Interviewer: This site on the bacterial hydrogenase maturation factor HypA mixes exposed backbone, greasy side chains and charges. A binder has to make up for the water it displaces from the polar groups while covering the nonpolar ones.

The target sequence is: MHEGAIIHSIFETAKTIKEKENLKEISKIKIIVGQMHQVVEEIMFMYFDFMKKEYEGFENSELKIENINIKILCNHCGKTSEINEPVFVCPHCGSMETEIIAGNELHIASLEGMQNS

The starting minibinder is: VSLDDVRFDPDDPEVVAIRSVRGGRFTLTFAVPPNWTILPADPMEREPLPDGSALTRYRAVRPQ

Predicted structure:
Amino acid sequence: MHEGAIIHSIFETAKTIKEKENLKEISKIKIIVGQMHQVVEEIMFMYFDFMKKEYEGFENSELKIENINIKILCNHCGKTSEINEPVFVCPHCGSMETEIIAGNELHIASLEGMQNS
Amino acid sequence: VSLDDVRFDPDDPEVVAIRSVRGGRFTLTFAVPPNWTILPADPMEREPLPDGSALTRYRAVRPQ
């Protein structure tokens, strides 16, 4: 499932960071998710709470999600626009020659916790 | 060093992290090139900072 695969990737990335940075416990994972991914936050939290028990040092962690709206640049008129749906027509001139400049974000923004002494 | 000052080379983009520590608690914060997905896991370079925090650079790899 889409949300499940995202959460799995987040934990695998965070696990690698935890190991490479020699961290003891993760208490908070903040992620940024662009609207292009069309995630359902309730499902994201459900997978997070289930999967955190399988990752050493993440058992008491919490997920925080920050959403990013889609922005397009029109290559015809040069204007940028925020859009609510993945319909890539410039609202200023009607051109379909647009490029996505925000809304594909999917990454860890921060980790918090306890480090090893 | 402020994450707002991070500049990204479009030909060789990097992910930058700042690790801050207070009494055994840490915060690790990332600056990521705009419109990117999923951080790479392998740090390339680590630089300690005067306040006890550290700057880490990760090679940014666009997911397939």

What kind of evidence do we have?

Designer: All the structures and binding effects here are computed, not measured. Each step mutates the binder and is compared with the reference, the best design so far.

Interviewer: Loop residue Val32 rests on target His107, while Asn35 hydrogen-bonds to target Ile100, Asn104 and Glu105. What happens to binding with valine 32 to alanine and asparagine 35 to glycine?

Designer: It likely stays put. Ala32 still meets target His107, but Gly35 loses the hydrogen bonds, and nearby backbone bonds to target Leu106 disappear. These polar contacts may be worth little more than bonds to water.

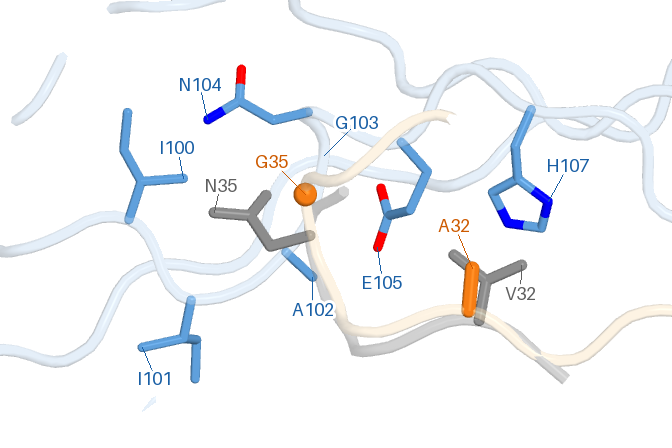
Valine 32 to alanine and asparagine 35 to glycine near target Asn104, Glu105 and His107, with old side chains gray, new ones orange and target residues blue. Each close-up shows one of several predicted models, with close polar atoms joined by dashes; the discussion ignores those that don't recur across predictions.

Interviewer: Strand residue Leu28 packs against target Leu111 and pairs with its backbone; Ala41, in a loop, has no steady partner. With leucine 28 to isoleucine and alanine 41 to leucine, would binding suffer?

Designer: No, it is predicted to hold steady. Ile28 keeps the backbone bond but loses the packing, while Leu41 reaches target Thr13. The effects may cancel, or both be small.

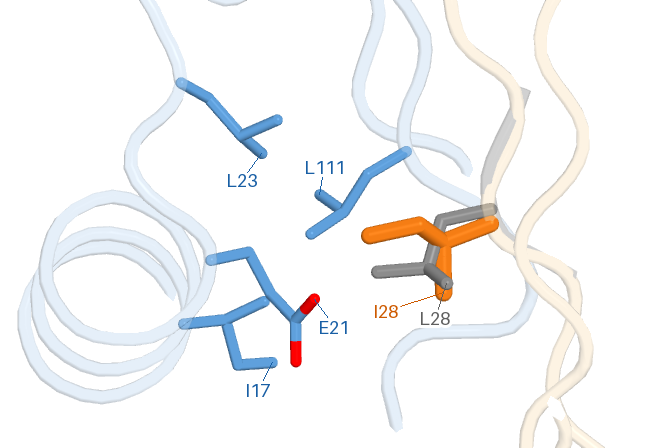
Leucine 28 to isoleucine, with target Ile17, Glu21, Leu23 and Leu111.

Interviewer: Phe26, on the same strand as Leu28, lies against target Leu23, Ile26 and Leu111 through Gln115, pairing with the backbone of Gly113. I'm curious whether phenylalanine 26 to proline, with asparagine 35 to threonine in the hydrogen-bonding loop, holds the target more firmly.

Designer: No, far less firmly in the prediction, and no reliable binding arrangement emerges. Proline lacks the amide hydrogen used in strand pairing, a plausible cause, though the mutations aren't separated here.

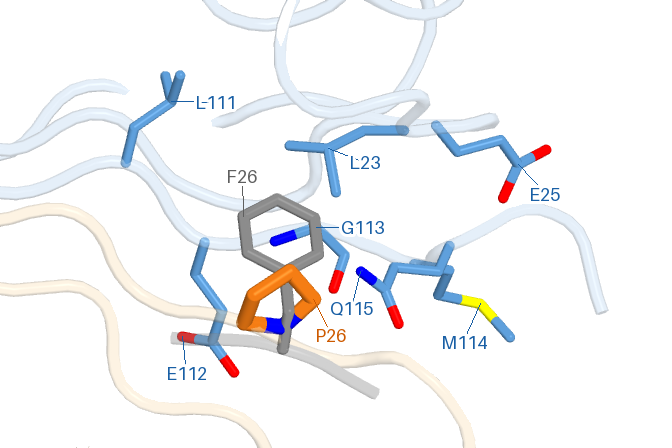
Phenylalanine 26 to proline, with target Leu23, Leu111 and Gly113.

Interviewer: Strand residue Arg19 makes a salt bridge with target Glu21 and a hydrogen bond to target Gln115. Assuming arginine 19 to histidine were built with phenylalanine 26 to asparagine, would it beat the reference?

Designer: Probably not; it would fall short. Its placement is uncertain, so I can only infer that losing a positive charge, a nonpolar ring or both is costly.

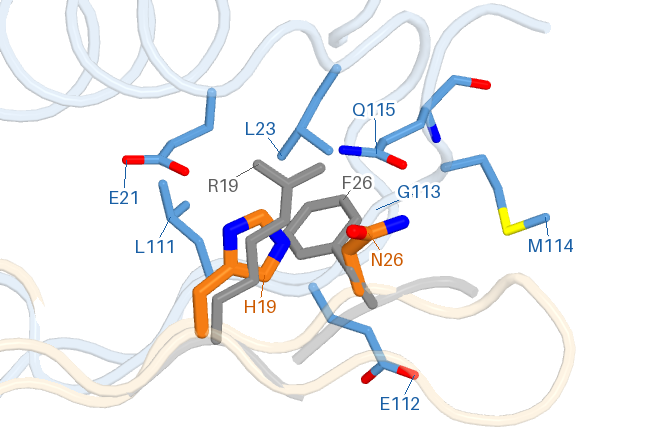
Arginine 19 to histidine and phenylalanine 26 to asparagine, with target Glu21, Leu23 and Gln115.

Interviewer: Val32 touches target His107, and strand residue Ile38 pairs with the backbone of target Leu106. If we introduce valine 32 to serine and isoleucine 38 to leucine, should we expect improvement?

Designer: No, expect no meaningful change. Ser32 adds a hydrogen bond to target His107, but Leu38 loses the backbone pairing, perhaps an even trade.

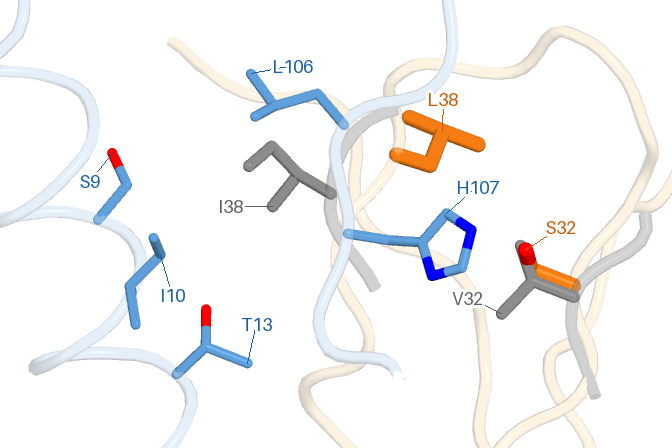
Valine 32 to serine and isoleucine 38 to leucine, with target Leu106 and His107.

Interviewer: Phe26 and Leu28 both lean on target Leu111. How do phenylalanine 26 to histidine and leucine 28 to tryptophan change affinity?

Designer: They probably lower it. There is no trustworthy structure to inspect, but histidine may be too polar for this patch, or tryptophan too bulky.

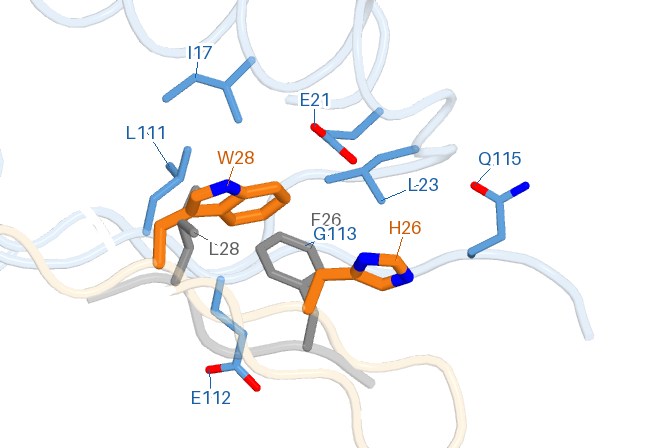
Phenylalanine 26 to histidine and leucine 28 to tryptophan, with target Ile17, Leu23 and Leu111.

Interviewer: Strand residue Arg46 also forms a salt bridge with target Glu21. What happens with arginine 46 to alanine, plus valine 32 to leucine beside target His107?

Designer: Binding likely goes down, and the new contacts are unclear. Alanine cannot make the salt bridge, which may be the reason, although leucine could also crowd the loop.

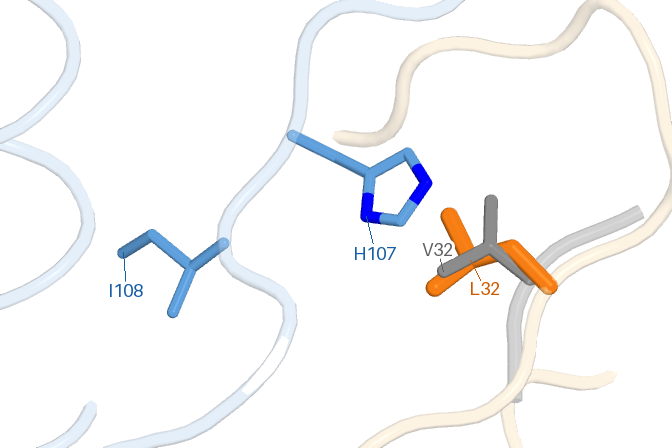
Valine 32 to leucine, with target His107 and Ile108.

Interviewer: Leu28 sits against target Leu111, while strand residue Thr56 only grazes target Glu21. Would binding suffer with leucine 28 to histidine and threonine 56 to arginine?

Designer: Yes, it is expected to suffer, with no dependable fit. Histidine may suit the nonpolar neighbors poorly, or the long arginine may get in the way.

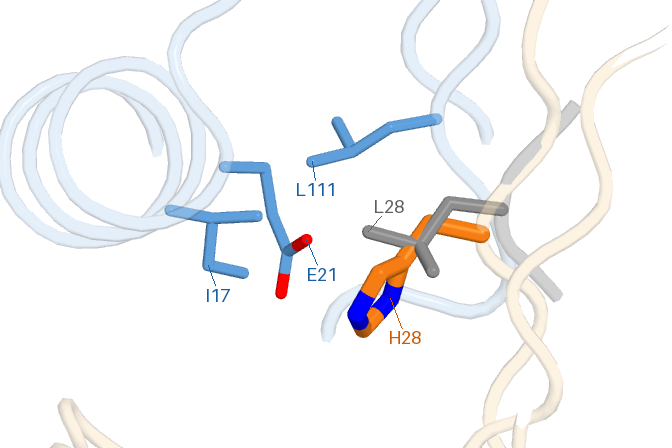
Leucine 28 to histidine, with target Ile17, Glu21 and Leu111.

Interviewer: Strand residue Thr27 contacts target Glu112, and Ala41 has no regular contact. Do threonine 27 to isoleucine and alanine 41 to valine leave the target more firmly bound?

Designer: No, just as firmly, by prediction. Ile27 keeps that contact and Val41 merely brushes target Thr16. Threonine and isoleucine both branch near the backbone and suit strands, which may explain the tolerance.

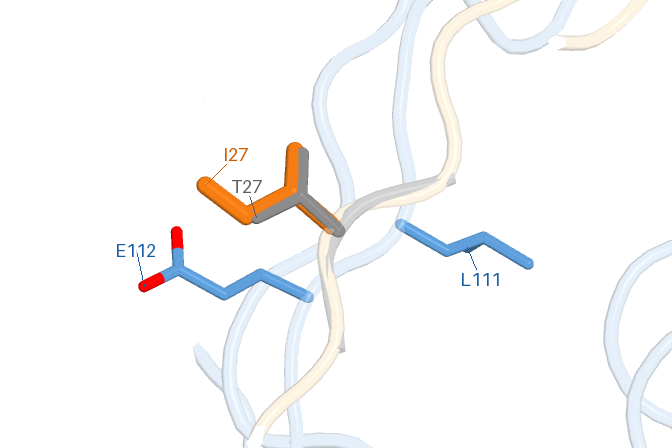
Threonine 27 to isoleucine, with target Leu111 and Glu112.

Interviewer: Phe26 packs broadly around target Leu111, and Asn35 bonds to target Asn104. Would a variant with phenylalanine 26 to valine and asparagine 35 to glycine beat the reference?

Designer: Probably not; they'd be even. Val26 touches target Leu23 and Gln115 and keeps the backbone bond to target Gly113, while Gly35 has no lasting contact. A smaller nonpolar residue that preserves strand pairing seems sufficient at 26.

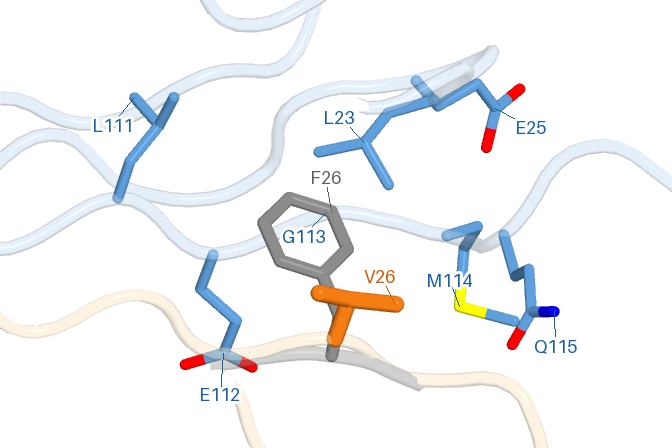
Phenylalanine 26 to valine, with target Leu23, Gly113 and Gln115.

Interviewer: Strand residue Arg25 hydrogen-bonds to target Ser27 and lies on target Met114. Should we expect improvement from arginine 25 to tyrosine, with asparagine 35 to threonine?

Designer: No, expect much the same binding. Tyr25 keeps both partners and adds target Glu112 and Gly113, while Thr35 disengages. Threonine's being tolerated here makes proline the likelier culprit in the earlier pairing.

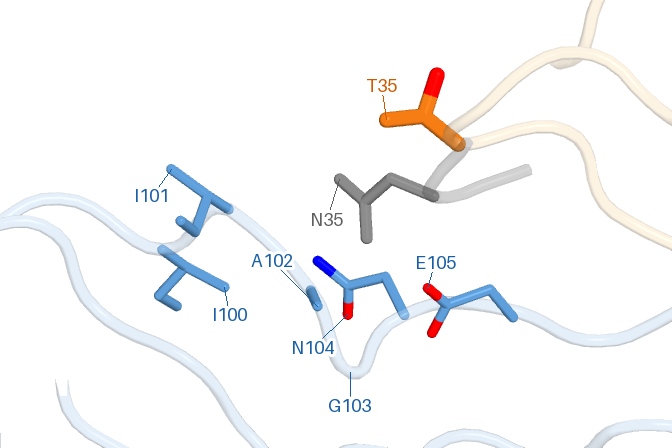
Asparagine 35 to threonine, with target Ile100 through Glu105.

Interviewer: The reference is still the starting design, where loop residue Pro34 has no steady contact and Asn35 bonds around target Asn104. How do proline 34 to isoleucine and asparagine 35 to glycine change affinity?

Designer: They probably raise it, and this becomes the reference. The binder shifts, with Ile34 packing against target Ile6, Ile10, Leu106 and His107 and pairing with the backbone of Leu106. The Gly35 backbone bonds to target Ser9. Isoleucine offers a greasy side chain and an amide hydrogen, and glycine's flexibility may help seat it.

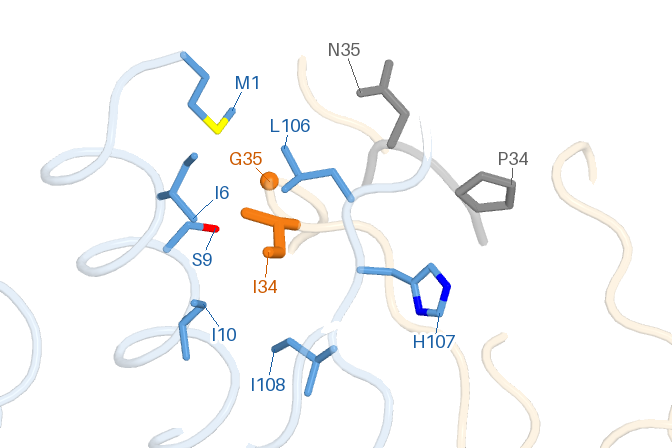
Proline 34 to isoleucine and asparagine 35 to glycine, with the old binder overlaid on the new pose near target Ile6, Ser9, Ile10 and Leu106.

Interviewer: In this reference's loops, Met44 rests on target Lys20 and Glu21, and Pro63 has no stable partner. What happens with methionine 44 to alanine and proline 63 to leucine?

Designer: Binding likely goes up, so both carry forward. Ala44 lets go of the target, while Leu63 lies against Ser9 and Glu12 on the target helix. Covering that helix may help, but so might removing the methionine.

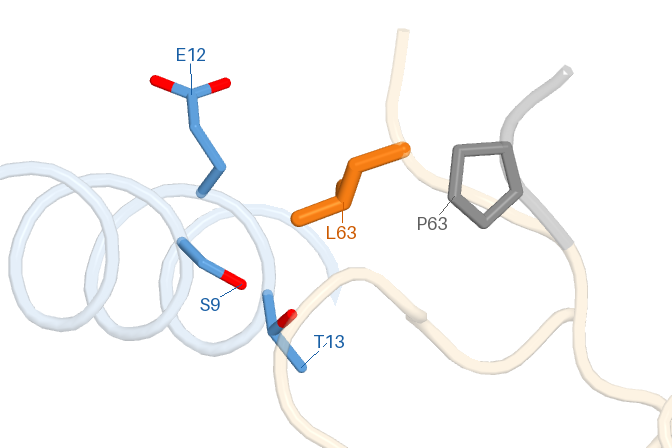
Proline 63 to leucine, with the old binder overlaid on the new pose near target Ser9, Glu12 and Thr13.

Interviewer: Loop residue Ala31 now touches target His107, and Leu63 has those helix contacts. Would alanine 31 to leucine and leucine 63 to isoleucine hurt binding?

Designer: No, modelled binding holds steady, and the reference stays. Both positions keep their partners, so the extra bulk and altered branching apparently add little.

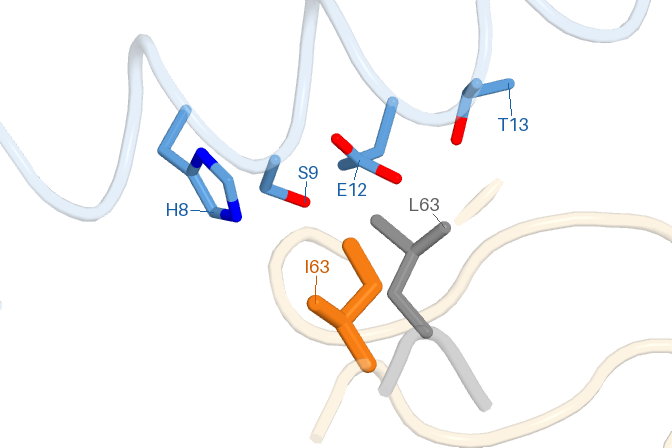
Leucine 63 to isoleucine, with target Ser9 and Glu12.

Interviewer: Val32 now pairs with the backbone of target Ile108, and Ile34 nestles among target Ile6, Ile10 and Leu106. I wonder whether valine 32 to alanine and isoleucine 34 to proline hold the target more firmly.

Designer: No, the predicted hold is far weaker, so neither is kept. The binder shifts and both positions lose their contacts. Proline cannot donate a backbone hydrogen bond or fill the same space, which suggests Ile34 matters, although Ala32 may contribute to the loss.

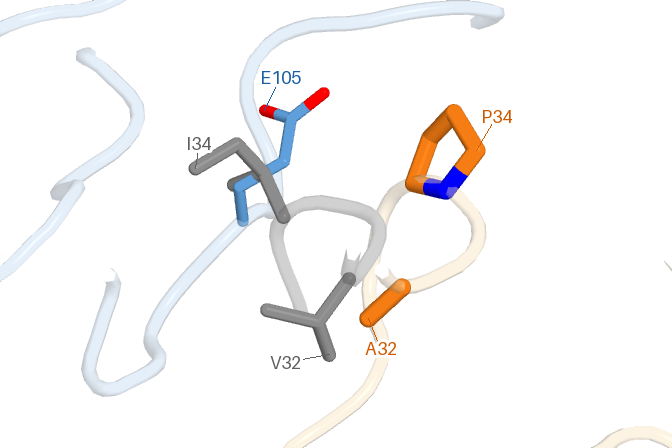
Valine 32 to alanine and isoleucine 34 to proline, with the old binder overlaid on the new pose near target Glu105.

Interviewer: Phe26 now packs against target Glu21, Leu23 and Leu111, and Thr56 has no steady contact. Assuming phenylalanine 26 to valine and threonine 56 to isoleucine were built, would that beat the reference?

Designer: Most likely, yes, and both are kept. Val26 touches target Leu23 and Gln115 and retains the backbone bond to target Gly113, while Ile56 only skims target Glu21. Elsewhere, binder Ile38 gains contact with target Thr16 and Lys20. These contacts don't clearly explain the gain, and the earlier Val26 variant only ties its reference, so neither mutation can take sole credit.

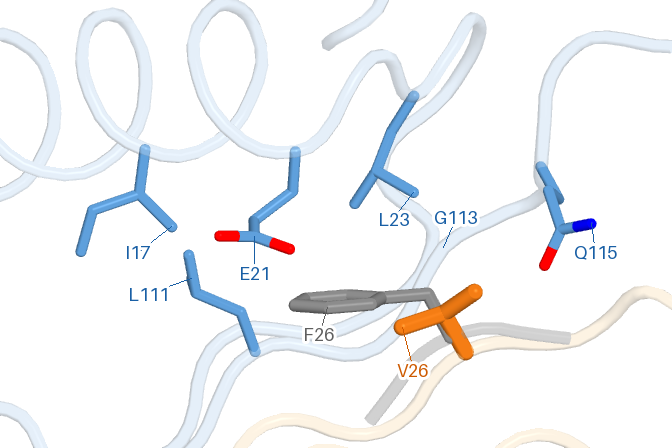
Phenylalanine 26 to valine, with target Glu21, Leu23, Gly113 and Gln115.

Interviewer: Which design is best overall?

Designer: That one, carrying Val26, Ile34, Gly35, Ala44, Ile56 and Leu63. It is predicted to bind far better than the start, with a confidently modelled interface.

Its sequence is: VSLDDVRFDPDDPEVVAIRSVRGGRVTLTFAVPIGWTILPADPAEREPLPDGSALIRYRAVRLQ

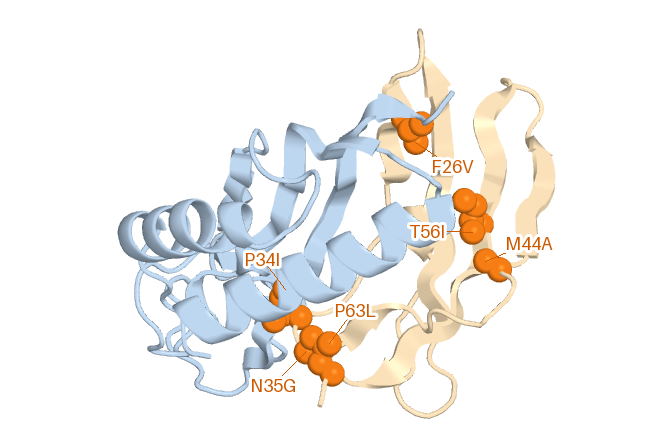
The final complex, with the target pale blue, the binder pale orange and side chains that differ from the start as orange spheres.

Interviewer: So what does this target want from a binder?

Designer: The predictions favor backbone pairing along the target strand from Leu106 to Gln115, supplied by binder positions 24, 26, 28, 30, 32 and 34. Alongside it they favor nonpolar side chains: valine or phenylalanine at 26, leucine or isoleucine at 28, and isoleucine at 34, next to Gly35, reaching target Ile6 and Ile10. Binder Phe30 covers target Ile17 and Ile108, though it is never varied.

Along the target helix, the favored design places Leu63 against Ser9 and Glu12, and Ile38 against Thr16, Ile17 and Lys20. It also keeps binder Arg19 and Arg46 opposite target Glu21.

The predictions disfavor variants with proline at 26 or 34, polar residues at 26 or 28, tryptophan at 28, or either of those arginines removed. Because the mutations come in pairs, each of these individual preferences remains an inference.